# A nanobody against a RidA family protein from Acetobacteraceae

The starting design was a 122-residue nanobody that sat against helices and neighbouring loops of its target, an Acetobacteraceae RidA family protein. All structures and binding effects here were computed, not measured, and may be mistaken.

Target sequence: MMPRALCPSGLSVPVGPYSHAVLAGGLIHVSGLLSLDGDGRLVGAGDAVAQARHIFGLLERILAGSGSDLRHVVKLTFFLTDLRDRFALNQVRSEIFDEWRPASTLVQVAGLIGDGTLMEIEAIATLAESPVS

Starting nanobody: QVQLQESGGGLVQAGGSLRLSCAAAGRTRRIKSVGWFRQAPGKEREFVGTMLRILDVIYYADSVKGRFIISRDNAKNTVYLQMNSLKPEDTAVYYCAAANHFGLKIEDYEYWGQGTQVTVSS

This is the structural model for those sequences.
Amino acid sequence: MMPRALCPSGLSVPVGPYSHAVLAGGLIHVSGLLSLDGDGRLVGAGDAVAQARHIFGLLERILAGSGSDLRHVVKLTFFLTDLRDRFALNQVRSEIFDEWRPASTLVQVAGLIGDGTLMEIEAIATLAESPVS
Amino acid sequence: QVQLQESGGGLVQAGGSLRLSCAAAGRTRRIKSVGWFRQAPGKEREFVGTMLRILDVIYYADSVKGRFIISRDNAKNTVYLQMNSLKPEDTAVYYCAAANHFGLKIEDYEYWGQGTQVTVSS
């Protein structure tokens, strides 16, 4: 079966030649997310906690619109411009992933797209299996 | 253990507004979702809207979208349901519910309040 691009409702159109998420082989591959609003403006300038929360809100919307949720995230990759922001990031992700914790990669990078973006987060998730309703 | 208490229900004429409150007490730090559900006489309990805590993502049922607004006051551990442009079909017992998951379905909710009656007269 060919990979399928996912177009979750409530998100702005991608600003480049990519999909927000792709379903292949039972896995949802989510593009790197930045703390930007629907108009491409930075959310949480100078505030790593606010940026992390906004990004995880975007991730949740993509997964919900793709038949999944944050409980089904199996891998997170974090790209930070300053590793000191890992403490703020870890605060937020421990609140979100307090029972089940995805596999994780965290690295420093030389830069990210967009003035003032402190982190980029990409994810891989499985599809959610709903109880019989 | 989490206890939920709804308030703010009552009788209102069609077109009117009410604000419901849901106060949470107990071990609330693990609560990830606070939702509103309603049950009209003789009908199954149905989804109204939910707020995903920490993320501030809010979902609404199509039947209330644009008329109902969920908000919160974290200092009071309270979530609100502002109900505007009320219709007779909004008549129901309204329940606040909470979950330790980011839940969108009734089955995800572990803690429930006692309910508050909303009656919309024509």

Numbering runs sequentially along each chain, and residues belong to the nanobody unless marked as the target's. In CDR1, R30 and K32 formed salt bridges with target D98, and K32 also lay against target I96. CDR2 covered the helices: L52 met target E60, I54 met target R53 and E95, L55 nestled among target F56, G57, E60 and I96, and V57 rested on target G57 and R61. Y59 leaned on target E60 and hydrogen-bonded to it. In CDR3, H101 lay against target R71, and F102 against target L70 and I96.

## Round 1: R30K

R30K is worth a look, because it was predicted to leave binding about the same. The shorter lysine kept the positive charge in CDR1 but lost the salt bridge to target D98 and found no lasting partner, suggesting that this bridge was dispensable here. The starting design stayed in place.

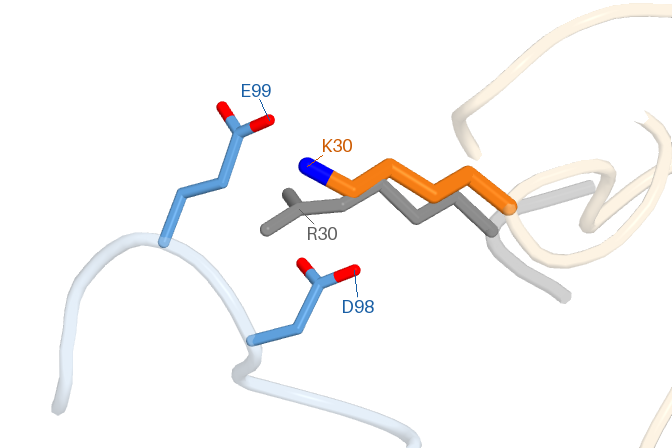
R30K is shown near target D98 and E99, with the old side chain gray, the new one orange and target residues blue. Here and below, any dashes link polar atoms that lie close in one sampled model; the text follows the consensus of the predictions, so the two can differ.

## Round 2: H101Y, L104Q, I106L

Together, H101Y, L104Q and I106L in CDR3 were favorable for predicted binding. Y101 lay against target R71 as histidine had, Q104 only grazed target A64 as leucine had, and position 106 stayed out of contact. Elsewhere, R30 came to rest against target E99. A larger aromatic ring may suit arginine's flat, charged end, but no single substitution could be credited. All three were carried forward.

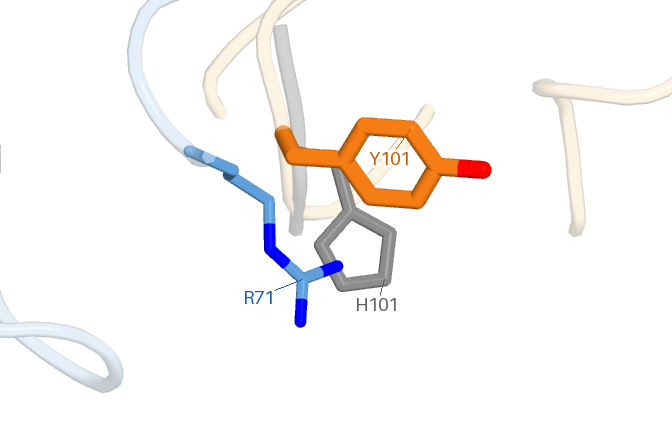
H101Y is shown beside target R71.

## Round 3: K32F, I54F, V57R

For the variant with K32F in CDR1 and I54F and V57R in CDR2, the interface was predicted to bind far worse. No reliable pose emerged, so explanations rest on the old contacts. K32F removed the charge that paired with target D98, I54F added bulk near target R53 and E95, and V57R put a positive charge near target R61. Any could have hurt, and none was kept.

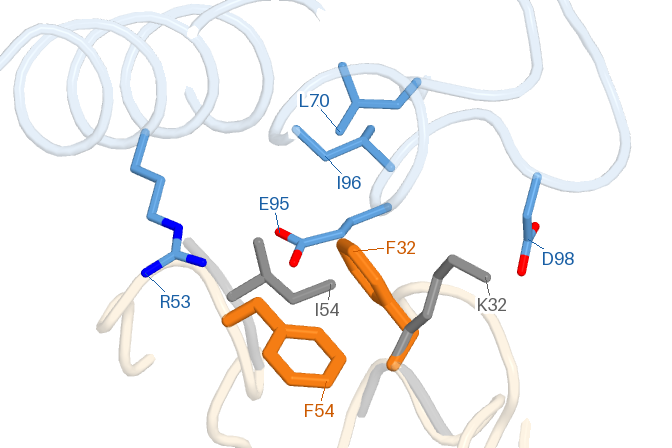
I54F and K32F are shown with target R53, L70, E95, I96 and D98, with the variant laid onto the earlier design's pose.

## Round 4: L52H, Q104F

Following L52H and Q104F, the complex showed greatly impaired binding in the prediction, and the nanobody could not be placed with confidence. L52 had offered a nonpolar surface to target E60, while Q104 had only brushed target A64. A polar ring at the first site or a bulky one at the second may have fitted poorly. Both were dropped.

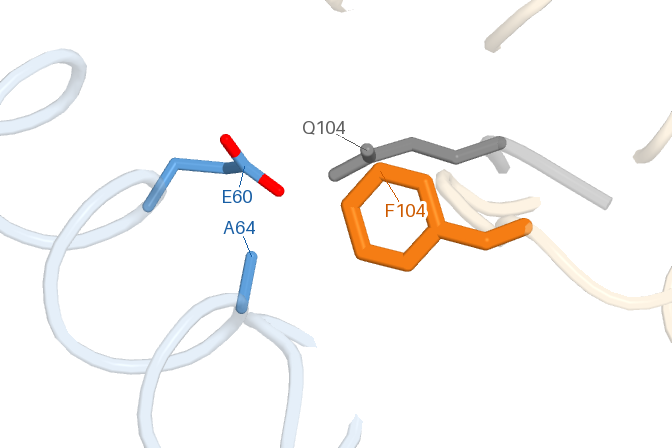
Q104F is shown with target E60 and A64.

## Round 5: Y101F

Y101F is worth a look, because it hardly moved predicted binding. Phenylalanine lay against target R71 just as tyrosine had, which suggests that the ring made this contact and the hydroxyl added little. The best design so far retained Y101.

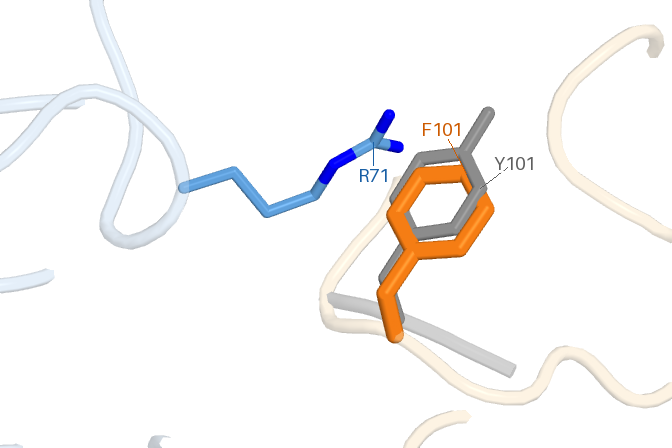
Y101F is shown beside target R71.

## Round 6: V57I, F102Y

V57I with F102Y was strongly unfavorable for predicted binding, and gave no dependable pose. V57 had sat against target G57 and R61, where glycine allows a close approach and an extra carbon may not fit. F102 had met the nonpolar target L70 and I96, where a hydroxyl could be costly to bury. The two effects could not be separated, and neither substitution was kept.

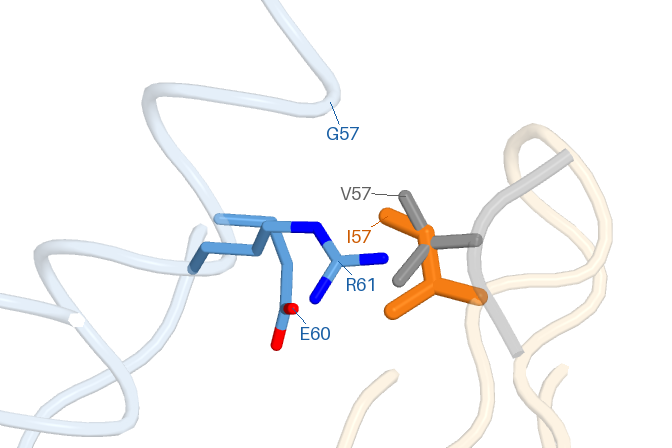
V57I is shown with target G57, E60 and R61.

## Round 7: R30H, V57D

For the R30H and V57D variant, the modelled interface bound far worse, and its placement was uncertain. R30 had been forming salt bridges with target D98 and E99, which a shorter, mostly neutral histidine would struggle to replace. Aspartate brought a negative charge to valine's seat on target G57 and R61, close to the acidic target E60. The pair was discarded.

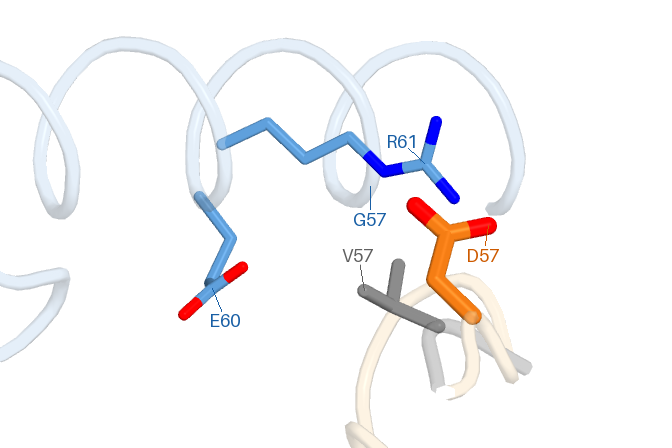
V57D is shown with target G57, E60 and R61, with the variant laid onto the earlier design's pose.

## Round 8: N100R, E110G

Following N100R and E110G in CDR3, the complex showed improved predicted binding. Neither original residue had held a lasting contact. R100 now formed a salt bridge with target E99, while G110 stayed clear of the target. Both changes made the nanobody more positive, which plausibly suited the acidic target loop, though their shares were unknown. Both entered the best design so far.

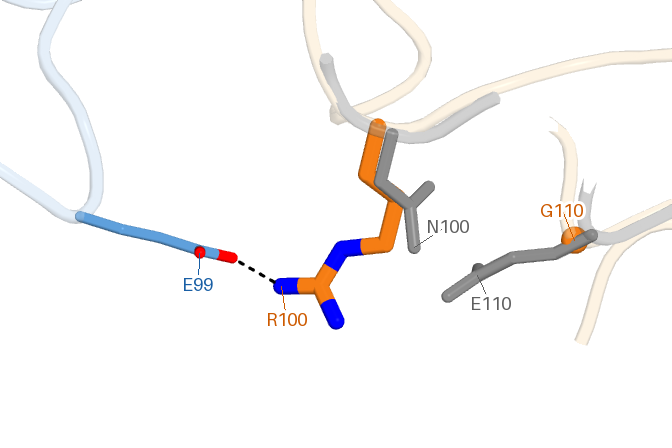
N100R and E110G are shown with target E99.

## Round 9: R30K, Y59F

The pairing of R30K and Y59F is worth a look, because it sharply impaired predicted binding. R30 had paired with target E99, whereas K30 only skimmed target D98. F59 lay against target E60, R61 and A64 but lacked the hydrogen bond to that glutamate, and L55 lost contact with it too. Since R30K alone had been neutral in an earlier background, the missing hydroxyl was the likelier cause. Neither change was retained.

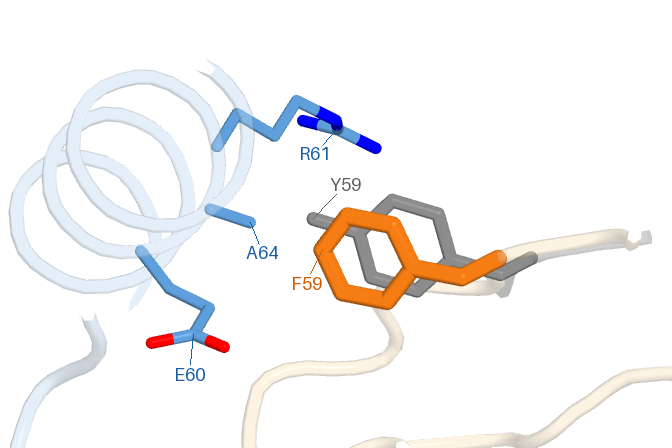
Y59F is shown with target E60, R61 and A64.

## Round 10: G103T

G103T was favorable for predicted binding. Glycine had made no lasting contact, and threonine only lightly touched target R71, too little to explain the gain. Replacing a flexible glycine may have steadied CDR3 beside Y101 and F102. T103 was carried forward.

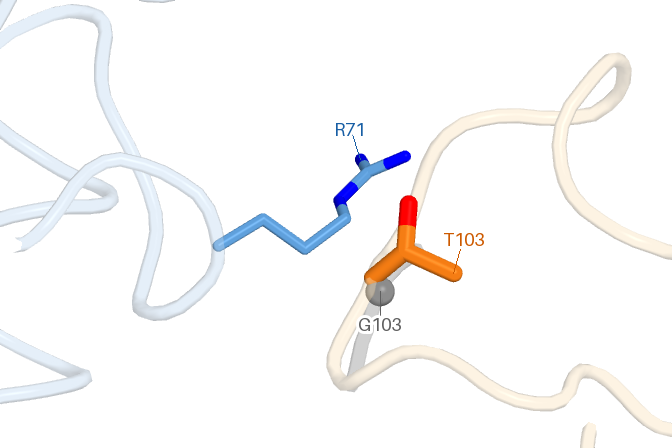
G103T is shown near target R71.

## Round 11: L55M, V57D

For the L55M and V57D variant, the interface was computed to bind far worse. M55 met target H54 and G57, giving up leucine's contacts with target F56, E60 and I96. D57 gained a salt bridge with target R61 but sat near the like-charged target E60.

The disturbance spread. I54 moved from target E95 to target F56 and G57, K32 lost its bridge to target D98, Y59 no longer leaned on target E60, and D108 in CDR3 approached the acidic target D69. The new salt bridge apparently could not offset the poorer fit, and both changes were dropped.

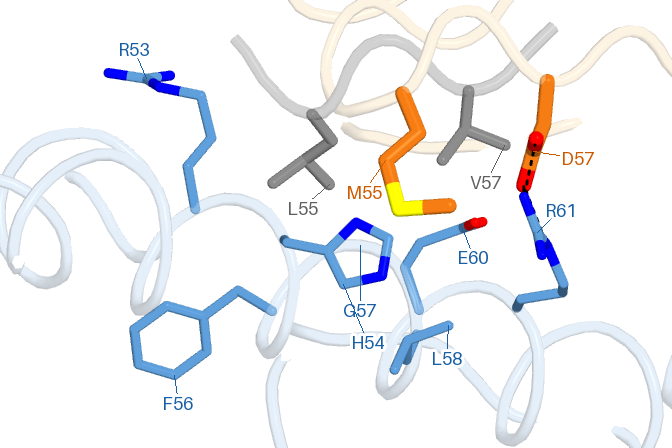
L55M and V57D are shown with target R53, H54, F56, G57, L58, E60 and R61.

## Round 12: R30Q, T103I

Following R30Q and T103I, the complex showed much weaker predicted binding. Neutral Q30 lost the salt bridge to target D98. The larger, nonpolar I103 grazed target D69 instead of target R71. Because lysine had lost the same bridge harmlessly, the cause may have been the missing charge, isoleucine in polar surroundings, or both. Neither was kept.

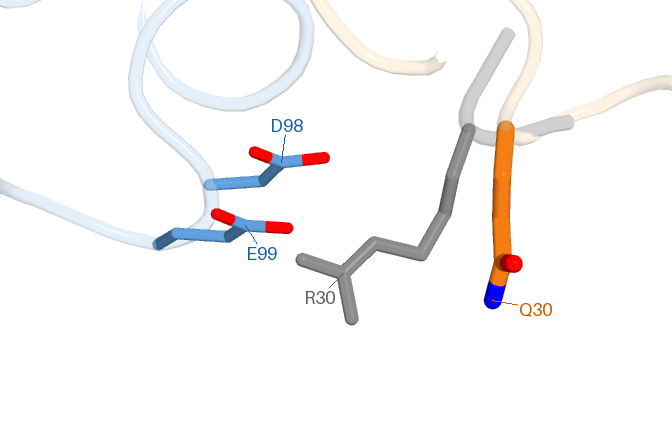
R30Q is shown with target D98 and E99.

## Round 13: V57F, I58L

V57F with I58L is worth a look, because it greatly impaired predicted binding, leaving no trustworthy pose. I58 in CDR2 had only brushed target R61, while V57 had sat directly on target G57 and R61. Crowding by phenylalanine seemed the more plausible explanation, although it was not tested alone. The best design so far was unchanged.

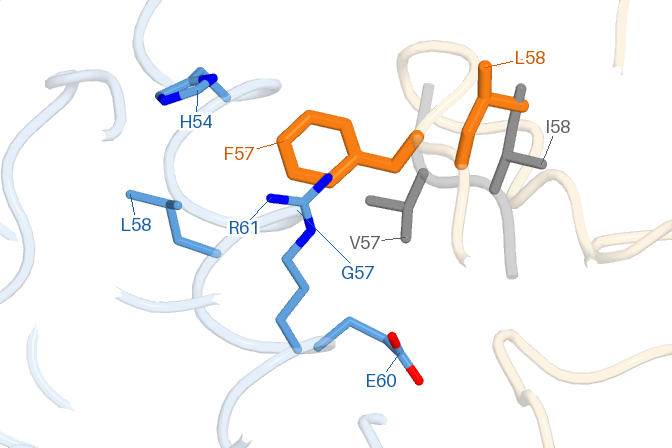
V57F and I58L are shown with target H54, G57, L58, E60 and R61.

## Round 14: I58Y, A99S

I58Y with A99S was favorable for predicted binding. Y58 gave up isoleucine's faint touch on target R61, and position 99 in CDR3 had no lasting contact before or after. The contacts did not explain the gain, which may have come from loop shape. Both substitutions were carried forward.

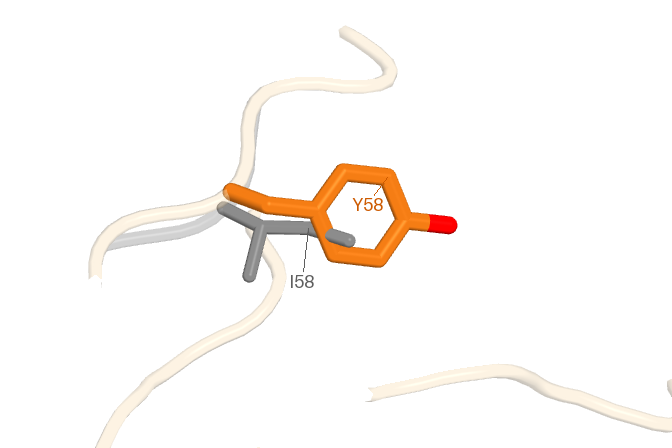
I58Y is shown with no target residue close enough to be drawn.

## Round 15: L52Y, Y101H, K105G

For the L52Y, Y101H and K105G variant, the interface was predicted to bind worse. Y52 still met target E60, but H101 only grazed target R71 and E99, and G105 lost lysine's light touch on target A128. K32 gained a hydrogen bond to the backbone of target I96, while D108 lost a salt bridge with target R71. A looser hold on that arginine may explain the decline. None of the three was kept.

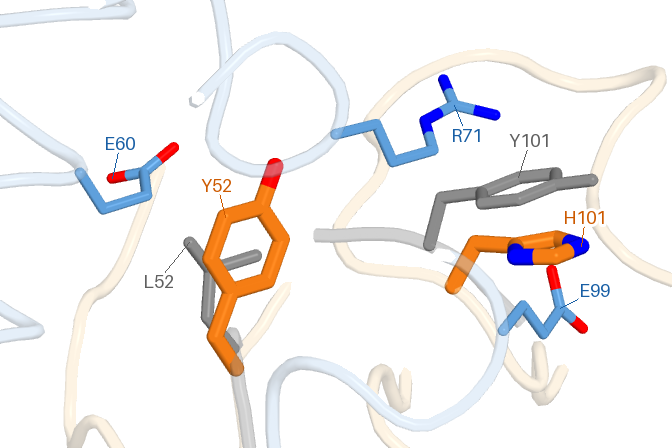
Y101H and L52Y are shown with target E60, R71 and E99.

## The best design

The round 14 design was best overall, with a confidently modelled interface and far better predicted binding than the start. It carried I58Y, A99S, N100R, H101Y, G103T, L104Q, I106L and E110G.

Final nanobody: QVQLQESGGGLVQAGGSLRLSCAAAGRTRRIKSVGWFRQAPGKEREFVGTMLRILDVYYYADSVKGRFIISRDNAKNTVYLQMNSLKPEDTAVYYCAASRYFTQKLEDYGYWGQGTQVTVSS

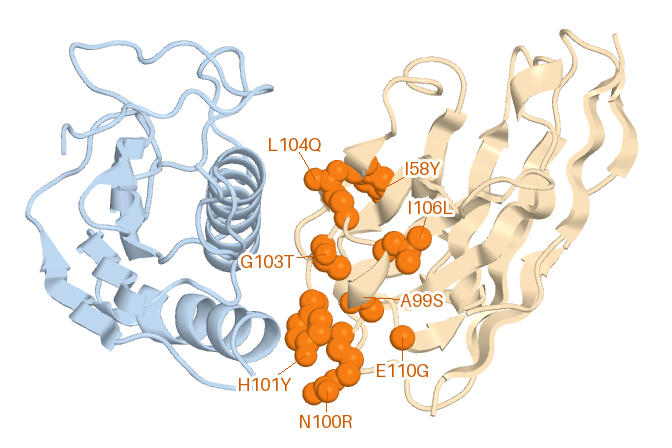
The whole final complex is shown with the target pale blue, the nanobody pale orange and side chains that differ from the start as orange spheres.

## What this target wants

The predictions favored keeping the nonpolar CDR2 core: L52 against target E60, I54 against target E95, L55 among target F56, G57, E60 and I96, and a small valine at 57 over target G57 and R61. They also favored Y59, whose hydroxyl bonded to target E60, and positive side chains at 30 and 32 facing target D98.

In CDR3, they favored F102 against target L70 and I96, with tyrosine or phenylalanine at 101 and an acidic D108 meeting target R71. Threonine at 103 gave the only gain traceable to a single substitution. R100 may have helped, but its bridge to target E99 was not a steady part of the final interface.

The predictions argued against larger or charged residues at 57, against removing the CDR1 charges or the Y59 hydroxyl, and against adding a hydroxyl at 102. Each of these warnings came from combined substitutions and remains an inference. The predicted gains came mostly from changes in CDR3 and around the edge of the interface, with the core left intact.